Side-chain replacements in an antibody Fv against a DUF2188 protein

The target was a DUF2188 domain-containing protein from Solirubrobacterales.

Target sequence: MSAREAKMGQPMYDVIFIDSQGDETPLAQHVSDRDDAAAVAKHEAAERGVGRMVLPGSSKLPNCVCVVPVVSEAA

Starting Fv, numbered sequentially along each chain: VH: QVQLVQSGAEVKKPGASVKVSCKAFGYTFTGYFMHWVRQAPGQGLEWVGWILFNNGETSYAQKFQGRVTMTRDTSISTAYMELSRLRSDDTAVYYCARVDLSSPQEFASWGQGTMVTVSS VL: DIQMTQSPSSVSASVGDRVTIACQASQYVYSLLNWYQQRPGKAPQLLIYKASNLQSGVPSRFSGSGSGTDFTLTINSLQPEDFATYYCQQGLFYPSTFGGGTKLEIK

In silico complex, binder last:
């Protein structure tokens, strides 16, 4: 069984930028690996001069780059 | 091993609709996306959209919004793509491609393709 | 939308040669870049995911490199079965977009 098969059902992630007005801009959609999503978020925060990056499980905040878990629940 | 088997070739007139099916066979079957990608003769690959098989959520390329409908029947492990108001530039091979939730944009399993020909 | 540009559009090479195929994204896609092989009359097949990871069952003569906007697929020691068209595809966000393809002809 490959490592990819053993990870079935893992959450995927979106990365979004939230501006000062609370408007969201998608930066990445359905990224399968948390480390890949974090790398996108780190780079995008630096490029935009935003000193804040919000990781999964937190409330979305203005002026941040957020990593948002996107889990397709069977519910 | 997932196998995707698509419905047979279709010949349609402009203005008609076509519905292509994609049946999945295999044992590793929980939450997945079914993507649809088309390829006009001699051309490259063009993404049409996806359906999340578990709940029926869809996302379509803007170019097809309003003309495409993706559905699924979980009882027979089958996804469908319906394209309406066909025109000659819709002539293409339509592929289904399955991805699981852990690799949602890496198209690892493809159907054999369904040729849809739109001619007057 | 992210535009993907491949070069060359076609290449002619001999069995045993080393071939490289380039792919350029219109914006930064990190390492979220995939490569597909499509043999004549067949569906595409995934070769490389996330720029450099070899899909299960793909021969080791295939390799991928690059990050950001510039990516390369390399085929070492071409075999007759490698006659196909190769596509890159970005996995950053939707719509998913593909390069225009590179047709590899083996002499």
């Amino acid at each position: 069984m490959s490592a990819r098969e053993a990870k079935m059902g893992q959450p995927m992630y979106d990365v979004i930028f939230i501006d000062s007005q609370g408007d969201e801009t998608p930066l990445a959609q359905h990224v399968s690996d948390r480390d890949d999503a974090a790398a996108v978020a780190k780079h995008e925060a630096a490029e935009r001069g935003v000193g804040r990056m919000v990781l999964p499980g937190s409330s979305k905040l203005p002026n941040c780059v957020c990593v948002v878990p996107v889990v397709s629940e069977a519910a | 091993q997932v196998q995707l088997v698509q419905s047979g070739a279709e010949v349609k007139k402009p203005g008609a609709s076509v519905k292509v099916s994609c049946k999945a066979f295999g044992y590793t079957f929980t939450g997945y996306f079914m993507h649809w990608v088309r390829q006009a003769p001699g051309q490259g690959l063009e993404w049409v959209g996806w359906i999340l098989f578990n709940n029926g959520e869809t996302s379509y390329a803007q170019k097809f919004q309003g003309r495409v409908t993706m559905t699924r029947d979980t009882s027979i492990s089958t996804a469908y793509m319906e394209l309406s108001r066909l025109r000659s530039d819709d002539t293409a091979v339509y592929y289904c491609a399955r991805v699981d939730l852990s690799s949602p944009q890496e198209f690892a399993s493809w159907g054999q393709g369904t040729m849809v020909t739109v001619s007057s | 939308d992210i535009q993907m540009t491949q070069s060359p559009s076609s290449v002619s090479a001999s069995v045993g040669d080393r071939v490289t195929i380039a792919c350029q994204a219109s914006q930064y896609v990190y390492s979220l870049l995939n490569w597909y092989q499509q043999r004549p009359g067949k569906a595409p097949q995934l070769l490389i995911y996330k720029a450099s990871n070899l899909q299960s069952g793909v021969p080791s003569r295939f390799s991928g490199s690059g990050s950001g906007t510039d990516f390369t697929l390399t085929i070492n020691s071409l075999q007759p079965e490698d006659f196909a068209t190769y596509y890159c595809q970005q996995g950053l966000f939707y719509p998913s977009t593909f390069g225009g393809g590179t047709k590899l002809e083996i002499k």

Nothing was measured in the lab, and every structure and effect described here is a computed prediction.

1. The first design carried VL F93->M in CDR-L3, where the phenylalanine had rested against target Q29. Set against the starting Fv, its predicted binding was far superior, and it became the current lead. The methionine lay against target P26 and L27 instead, suggesting that a flexible, nonpolar chain fitted this strand better than a rigid ring.

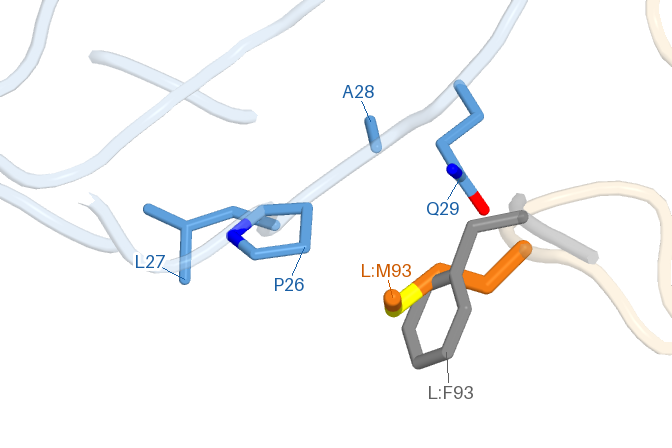
VL F93->M near target P26, L27, A28 and Q29, with the old side chain gray, the new one orange and target residues blue. Throughout, dashed lines are the polar contacts of just the one model drawn; the description keeps to bonds found in a majority of the models.

2. VH L101->D replaced a CDR-H3 leucine that only grazed target M12 and S32. Predicted binding went down, so the leucine stayed. The aspartate merely brushed target M8, and probably paid for bringing a charge to the interface without a partner.

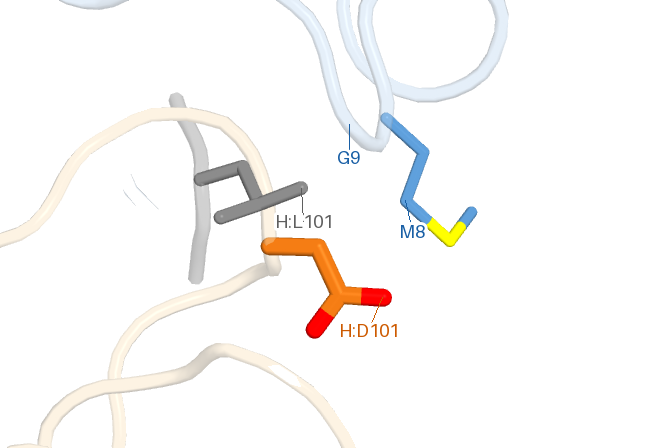
VH L101->D near target M8 and G9.

3. VL L32->F enlarged a CDR-L1 residue that sat against target D36. This design was predicted to bind more strongly than the current lead and took its place. The ring reached target V31 and V40, and two valines are likely better company for a hydrophobic side chain than an aspartate.

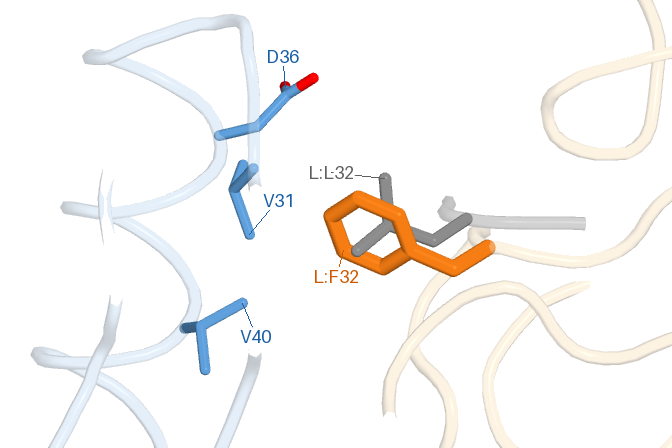
VL L32->F with target V31, D36 and V40.

4. VL Y30->F + VL Y94->N changed two tyrosines. The first, in CDR-L1, had covered target V40, H43 and E44, hydrogen bonding to the last two. The second, in CDR-L3, had lain against target Q29 and H30 and hydrogen bonded to both. The pair was highly unfavorable for predicted binding and was dropped. The complex could not be modelled reliably, so lost hydrogen bonds are only a plausible cause, and neither replacement can be blamed alone.

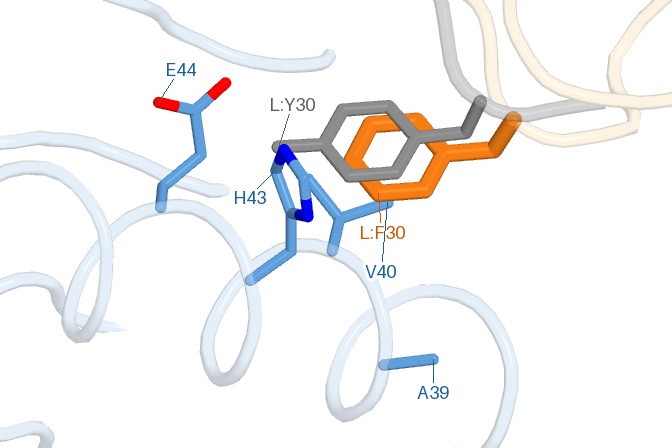
VL Y30->F with target A39, V40, H43 and E44.

5. VL M93->F restored the original ring where methionine had touched target P26 and L27. Compared with the current lead, modelled binding was far inferior, and methionine was kept. The phenylalanine met target L27, A28 and Q29 but missed P26, which hinted that reaching the proline mattered more than covering the neighboring residues.

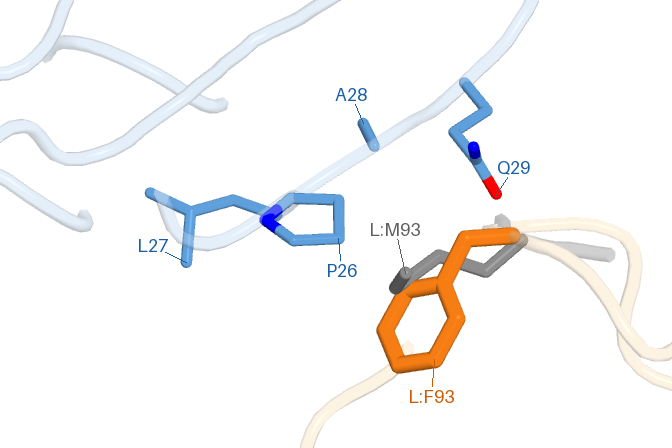
VL M93->F beside target P26, L27, A28 and Q29.

6. VH F33->Y added a hydroxyl to a CDR-H1 ring lying against target M12 and H30. Predicted binding stayed about level, and the current lead stood. Tyrosine kept both contacts, while VH F29 picked up target M8. The shared ring apparently did the work here.

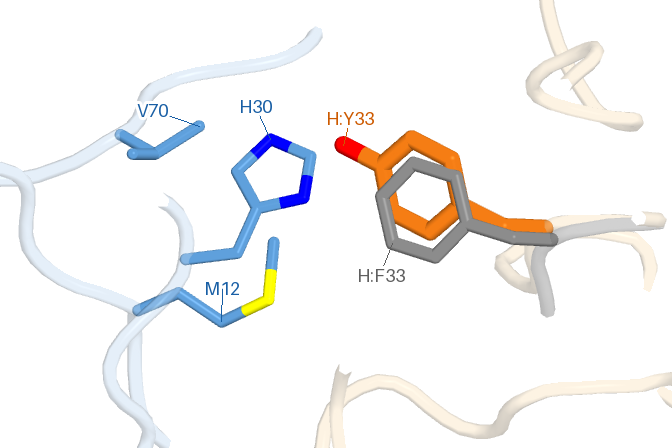
VH F33->Y with target M12, H30 and V70.

7. VH P104->N replaced a CDR-H3 proline that touched target M12, H30 and S32. The design was expected to bind about as strongly as the current lead and was not adopted. The Fv shifted, placing the asparagine against target H30 and V31. The VH S103 backbone gained a hydrogen bond to target S32 while VH Q105 lost one to the target Q29 backbone, perhaps an even trade.

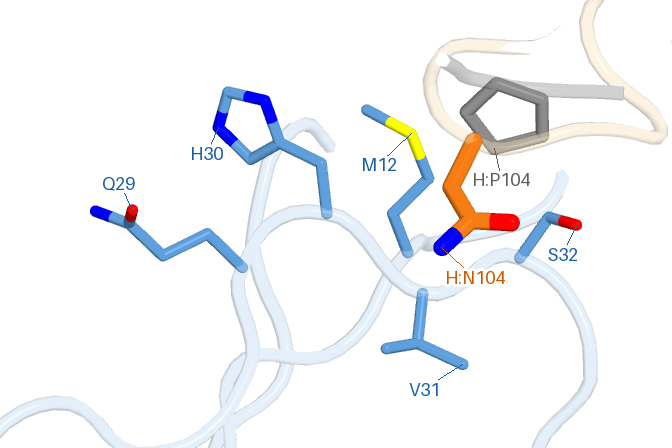
VH P104->N with target M12, H30, V31 and S32.

8. VH P104->S + VH A108->Q changed that same proline along with a CDR-H3 alanine that had no lasting contact with the target. The combination was favorable for predicted binding, and both replacements entered the current lead. Serine hydrogen bonded to the backbone and side chain of target S32, whereas glutamine found no stable partner. That makes serine the likelier contributor, although neither replacement was tried alone.

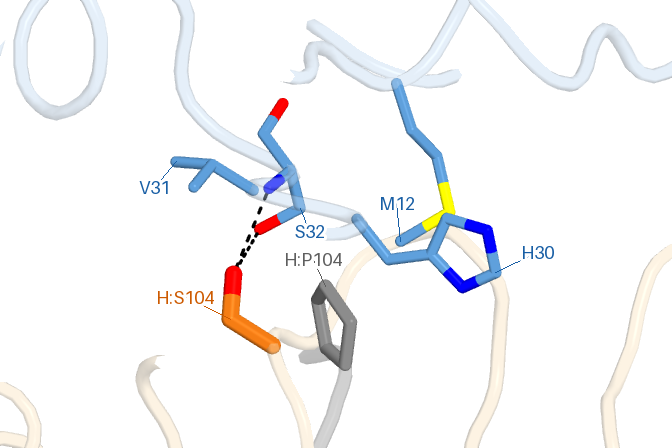
VH P104->S with target M12, H30, V31 and S32.

9. VH S104->K put a long, charged side chain in place of the serine bonded to target S32. Its computed binding proved inferior to that of the current lead, which kept serine. Lysine only skimmed target S32, presumably being too long to reproduce those close hydrogen bonds.

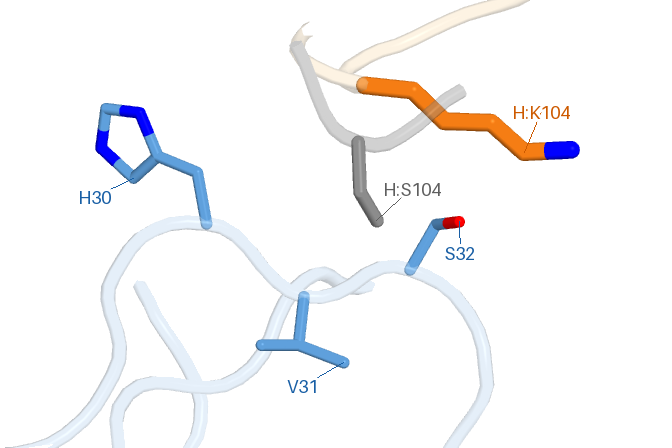
VH S104->K beside target H30, V31 and S32.

10. VH S102->T added a methyl group to a CDR-H3 residue that touched target K7 and hydrogen bonded through its backbone to target S32. Predicted binding hardly moved, and serine was retained. Threonine lost the contact with target K7 but preserved the backbone bond, so the main chain may be what counts here.

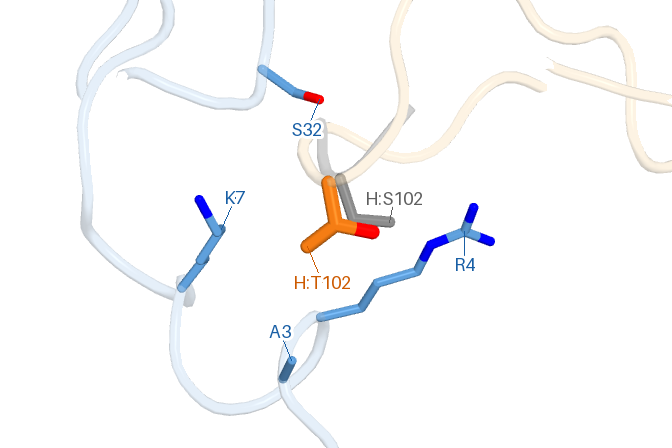
VH S102->T with target A3, R4, K7 and S32.

11. VH N54->D introduced a charge at a CDR-H2 position that did not consistently reach the target. The design was modelled as binding about as strongly as the current lead and was not carried forward. Aspartate made no persistent contact either, which probably explains the indifference.

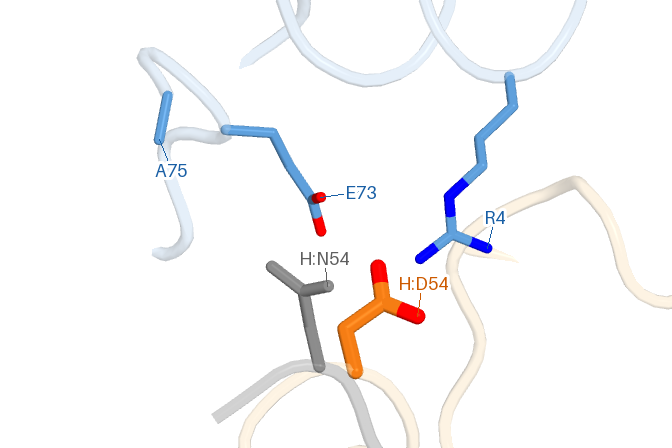
VH N54->D with target R4, E73 and A75.

12. VH N54->M + VH L101->D changed that unengaged asparagine and the CDR-H3 leucine, which by now nestled among target M12, V71 and E73. Together they were unfavorable for predicted binding and were discarded. Methionine reached target E73, but aspartate only glanced off target A3 and S32. The Fv moved, and VH S104 exchanged its hydrogen bonds to target S32 for contact with target H30. Aspartate is the likelier culprit, since it had also hurt alone in design 2.

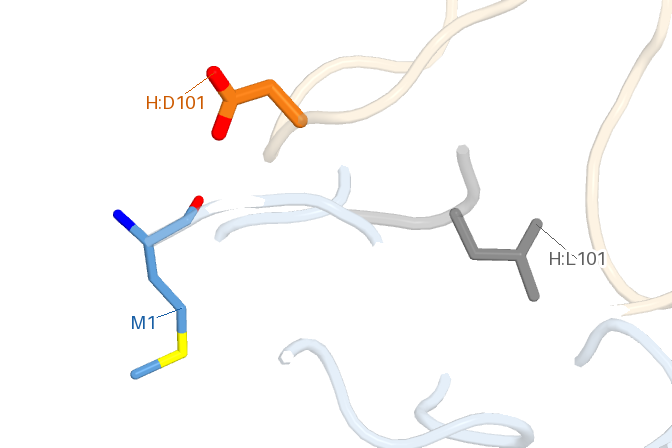
VH L101->D near target M1, with the old binder laid onto the new pose.

13. VL Y30->W + VL M93->L altered the tyrosine on target V40, H43 and E44 and the methionine on target P26 and L27. Predicted binding was essentially indistinguishable from that of the current lead, which remained in place. Tryptophan covered the same helical patch without the hydrogen bonds. Leucine spanned target P26 through Q29, and VH L52 gained target V71. Broader packing may have offset the lost bonds, though the two replacements could also have masked each other.

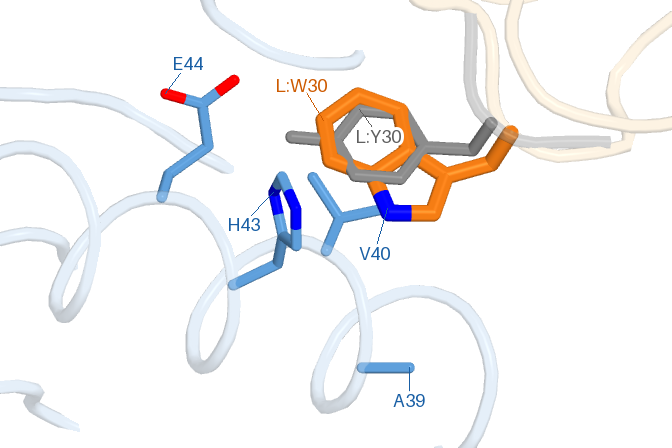
VL Y30->W with target A39, V40, H43 and E44.

14. VL Y94->L removed the phenolic ring that lay on target Q29 and H30 and hydrogen bonded to the histidine. With this replacement predicted binding fell, so tyrosine stayed. Leucine kept the packing and the backbone bond to target Q29, and VL M93 added contacts with target A28 and Q29. The bond to target H30 was gone, however, which points to a role for the tyrosine hydroxyl.

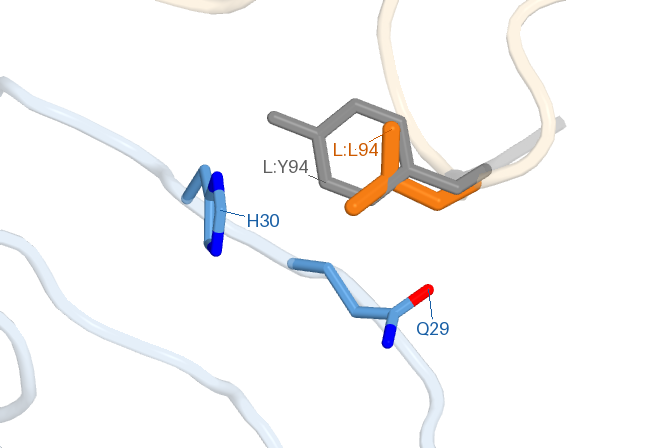
VL Y94->L beside target Q29 and H30.

15. VH Q108->E put an acid where glutamine had held no steady partner on the target. The design was predicted to bind about as well as the current lead, and glutamine was kept. Glutamate formed a salt bridge with target R4, but such pairs often yield little when water competes for both charges, as it may have here.

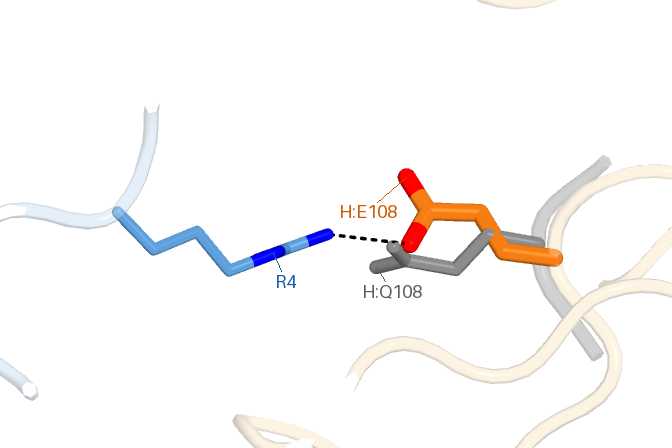
VH Q108->E with target R4.

16. VH S103->D + VL Y30->R introduced two charges. The CDR-H3 serine had lightly touched target M12, H30 and S32, and the tyrosine had covered target V40, H43 and E44. The pair was strongly unfavorable for computed binding and was rejected. No dependable arrangement of the complex emerged, so contacts cannot explain the loss or divide it between the replacements.

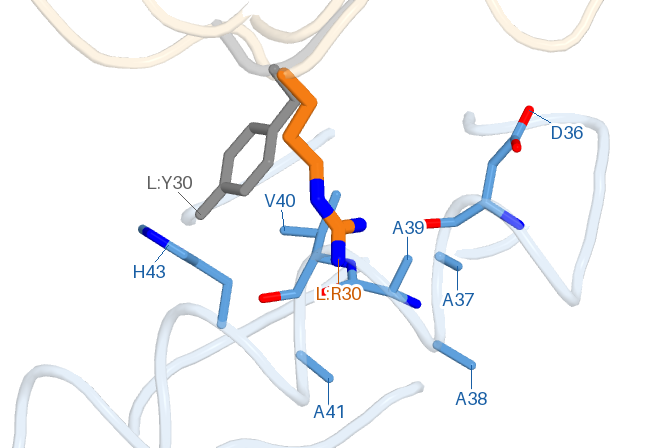
VL Y30->R near target D36, V40 and H43, with the variant laid onto the earlier design's pose.

17. VH F33->S + VL Y94->A cut back two aromatic residues, the first resting on target M12, H30 and V71 and the second on target Q29 and H30. Against the current lead, predicted binding was far inferior, and neither replacement was kept. Serine lost steady contact, and alanine retained only its backbone bond to target Q29. The Fv shifted, with VH S104 losing its bonds to target S32 and VL M93 giving up target P26 for Q29. New contacts from VH L52 and VH Q105 to target H30 apparently could not substitute for the two rings around that histidine.

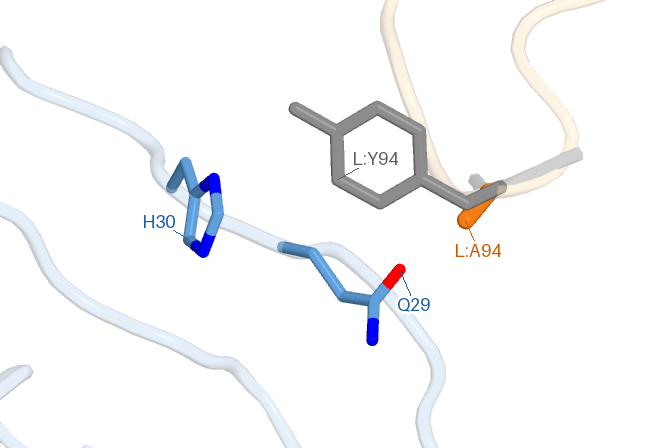
VL Y94->A beside target Q29 and H30.

The best overall was design 8, carrying VH P104->S + VH A108->Q + VL L32->F + VL F93->M. Its interface was modelled with confidence, and its predicted binding was far better than that of the starting Fv.

Final sequence: VH: QVQLVQSGAEVKKPGASVKVSCKAFGYTFTGYFMHWVRQAPGQGLEWVGWILFNNGETSYAQKFQGRVTMTRDTSISTAYMELSRLRSDDTAVYYCARVDLSSSQEFQSWGQGTMVTVSS VL: DIQMTQSPSSVSASVGDRVTIACQASQYVYSFLNWYQQRPGKAPQLLIYKASNLQSGVPSRFSGSGSGTDFTLTINSLQPEDFATYYCQQGLMYPSTFGGGTKLEIK

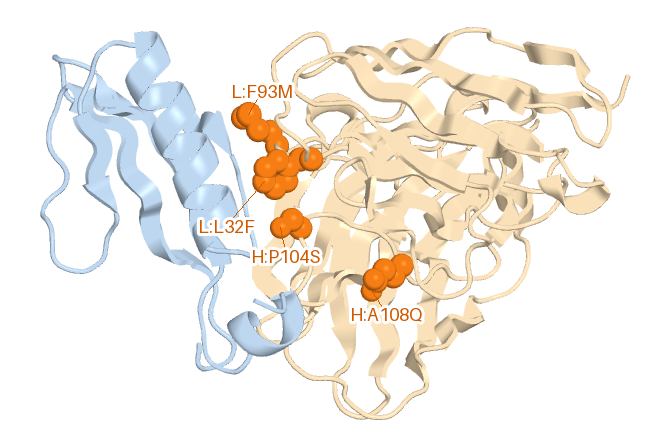
The whole final complex, with the target pale blue, the binder pale orange and side chains that differ from the start as orange spheres.

The predictions favored a binder that held the target's P26 to S32 stretch together with the helix bearing V40. That meant a flexible aliphatic side chain at VL 93 reaching target P26, phenylalanine at VL 32 over target V31 and V40, and probably an aromatic residue at VL 30 along the helix. Around target H30 they favored tyrosine at VL 94 and probably a ring at VH 33. In CDR-H3, a small hydroxyl at VH 104 suited target S32, and leucine at VH 101 suited target M12 and V71. VH W50 on target H30, VL Y28 on target H43, the VL K50 salt bridge to target D36 and the VL L92 backbone bond to target Q29 completed the interface but were never varied.

The predictions argued against phenylalanine at VL 93, aspartate at VH 101, lysine at VH 104, removal of the VL 94 tyrosine, and the pairing of aspartate at VH 103 with arginine at VL 30. Acids at the peripheral positions VH 54 and VH 108 brought no predicted gain, even when one formed a salt bridge.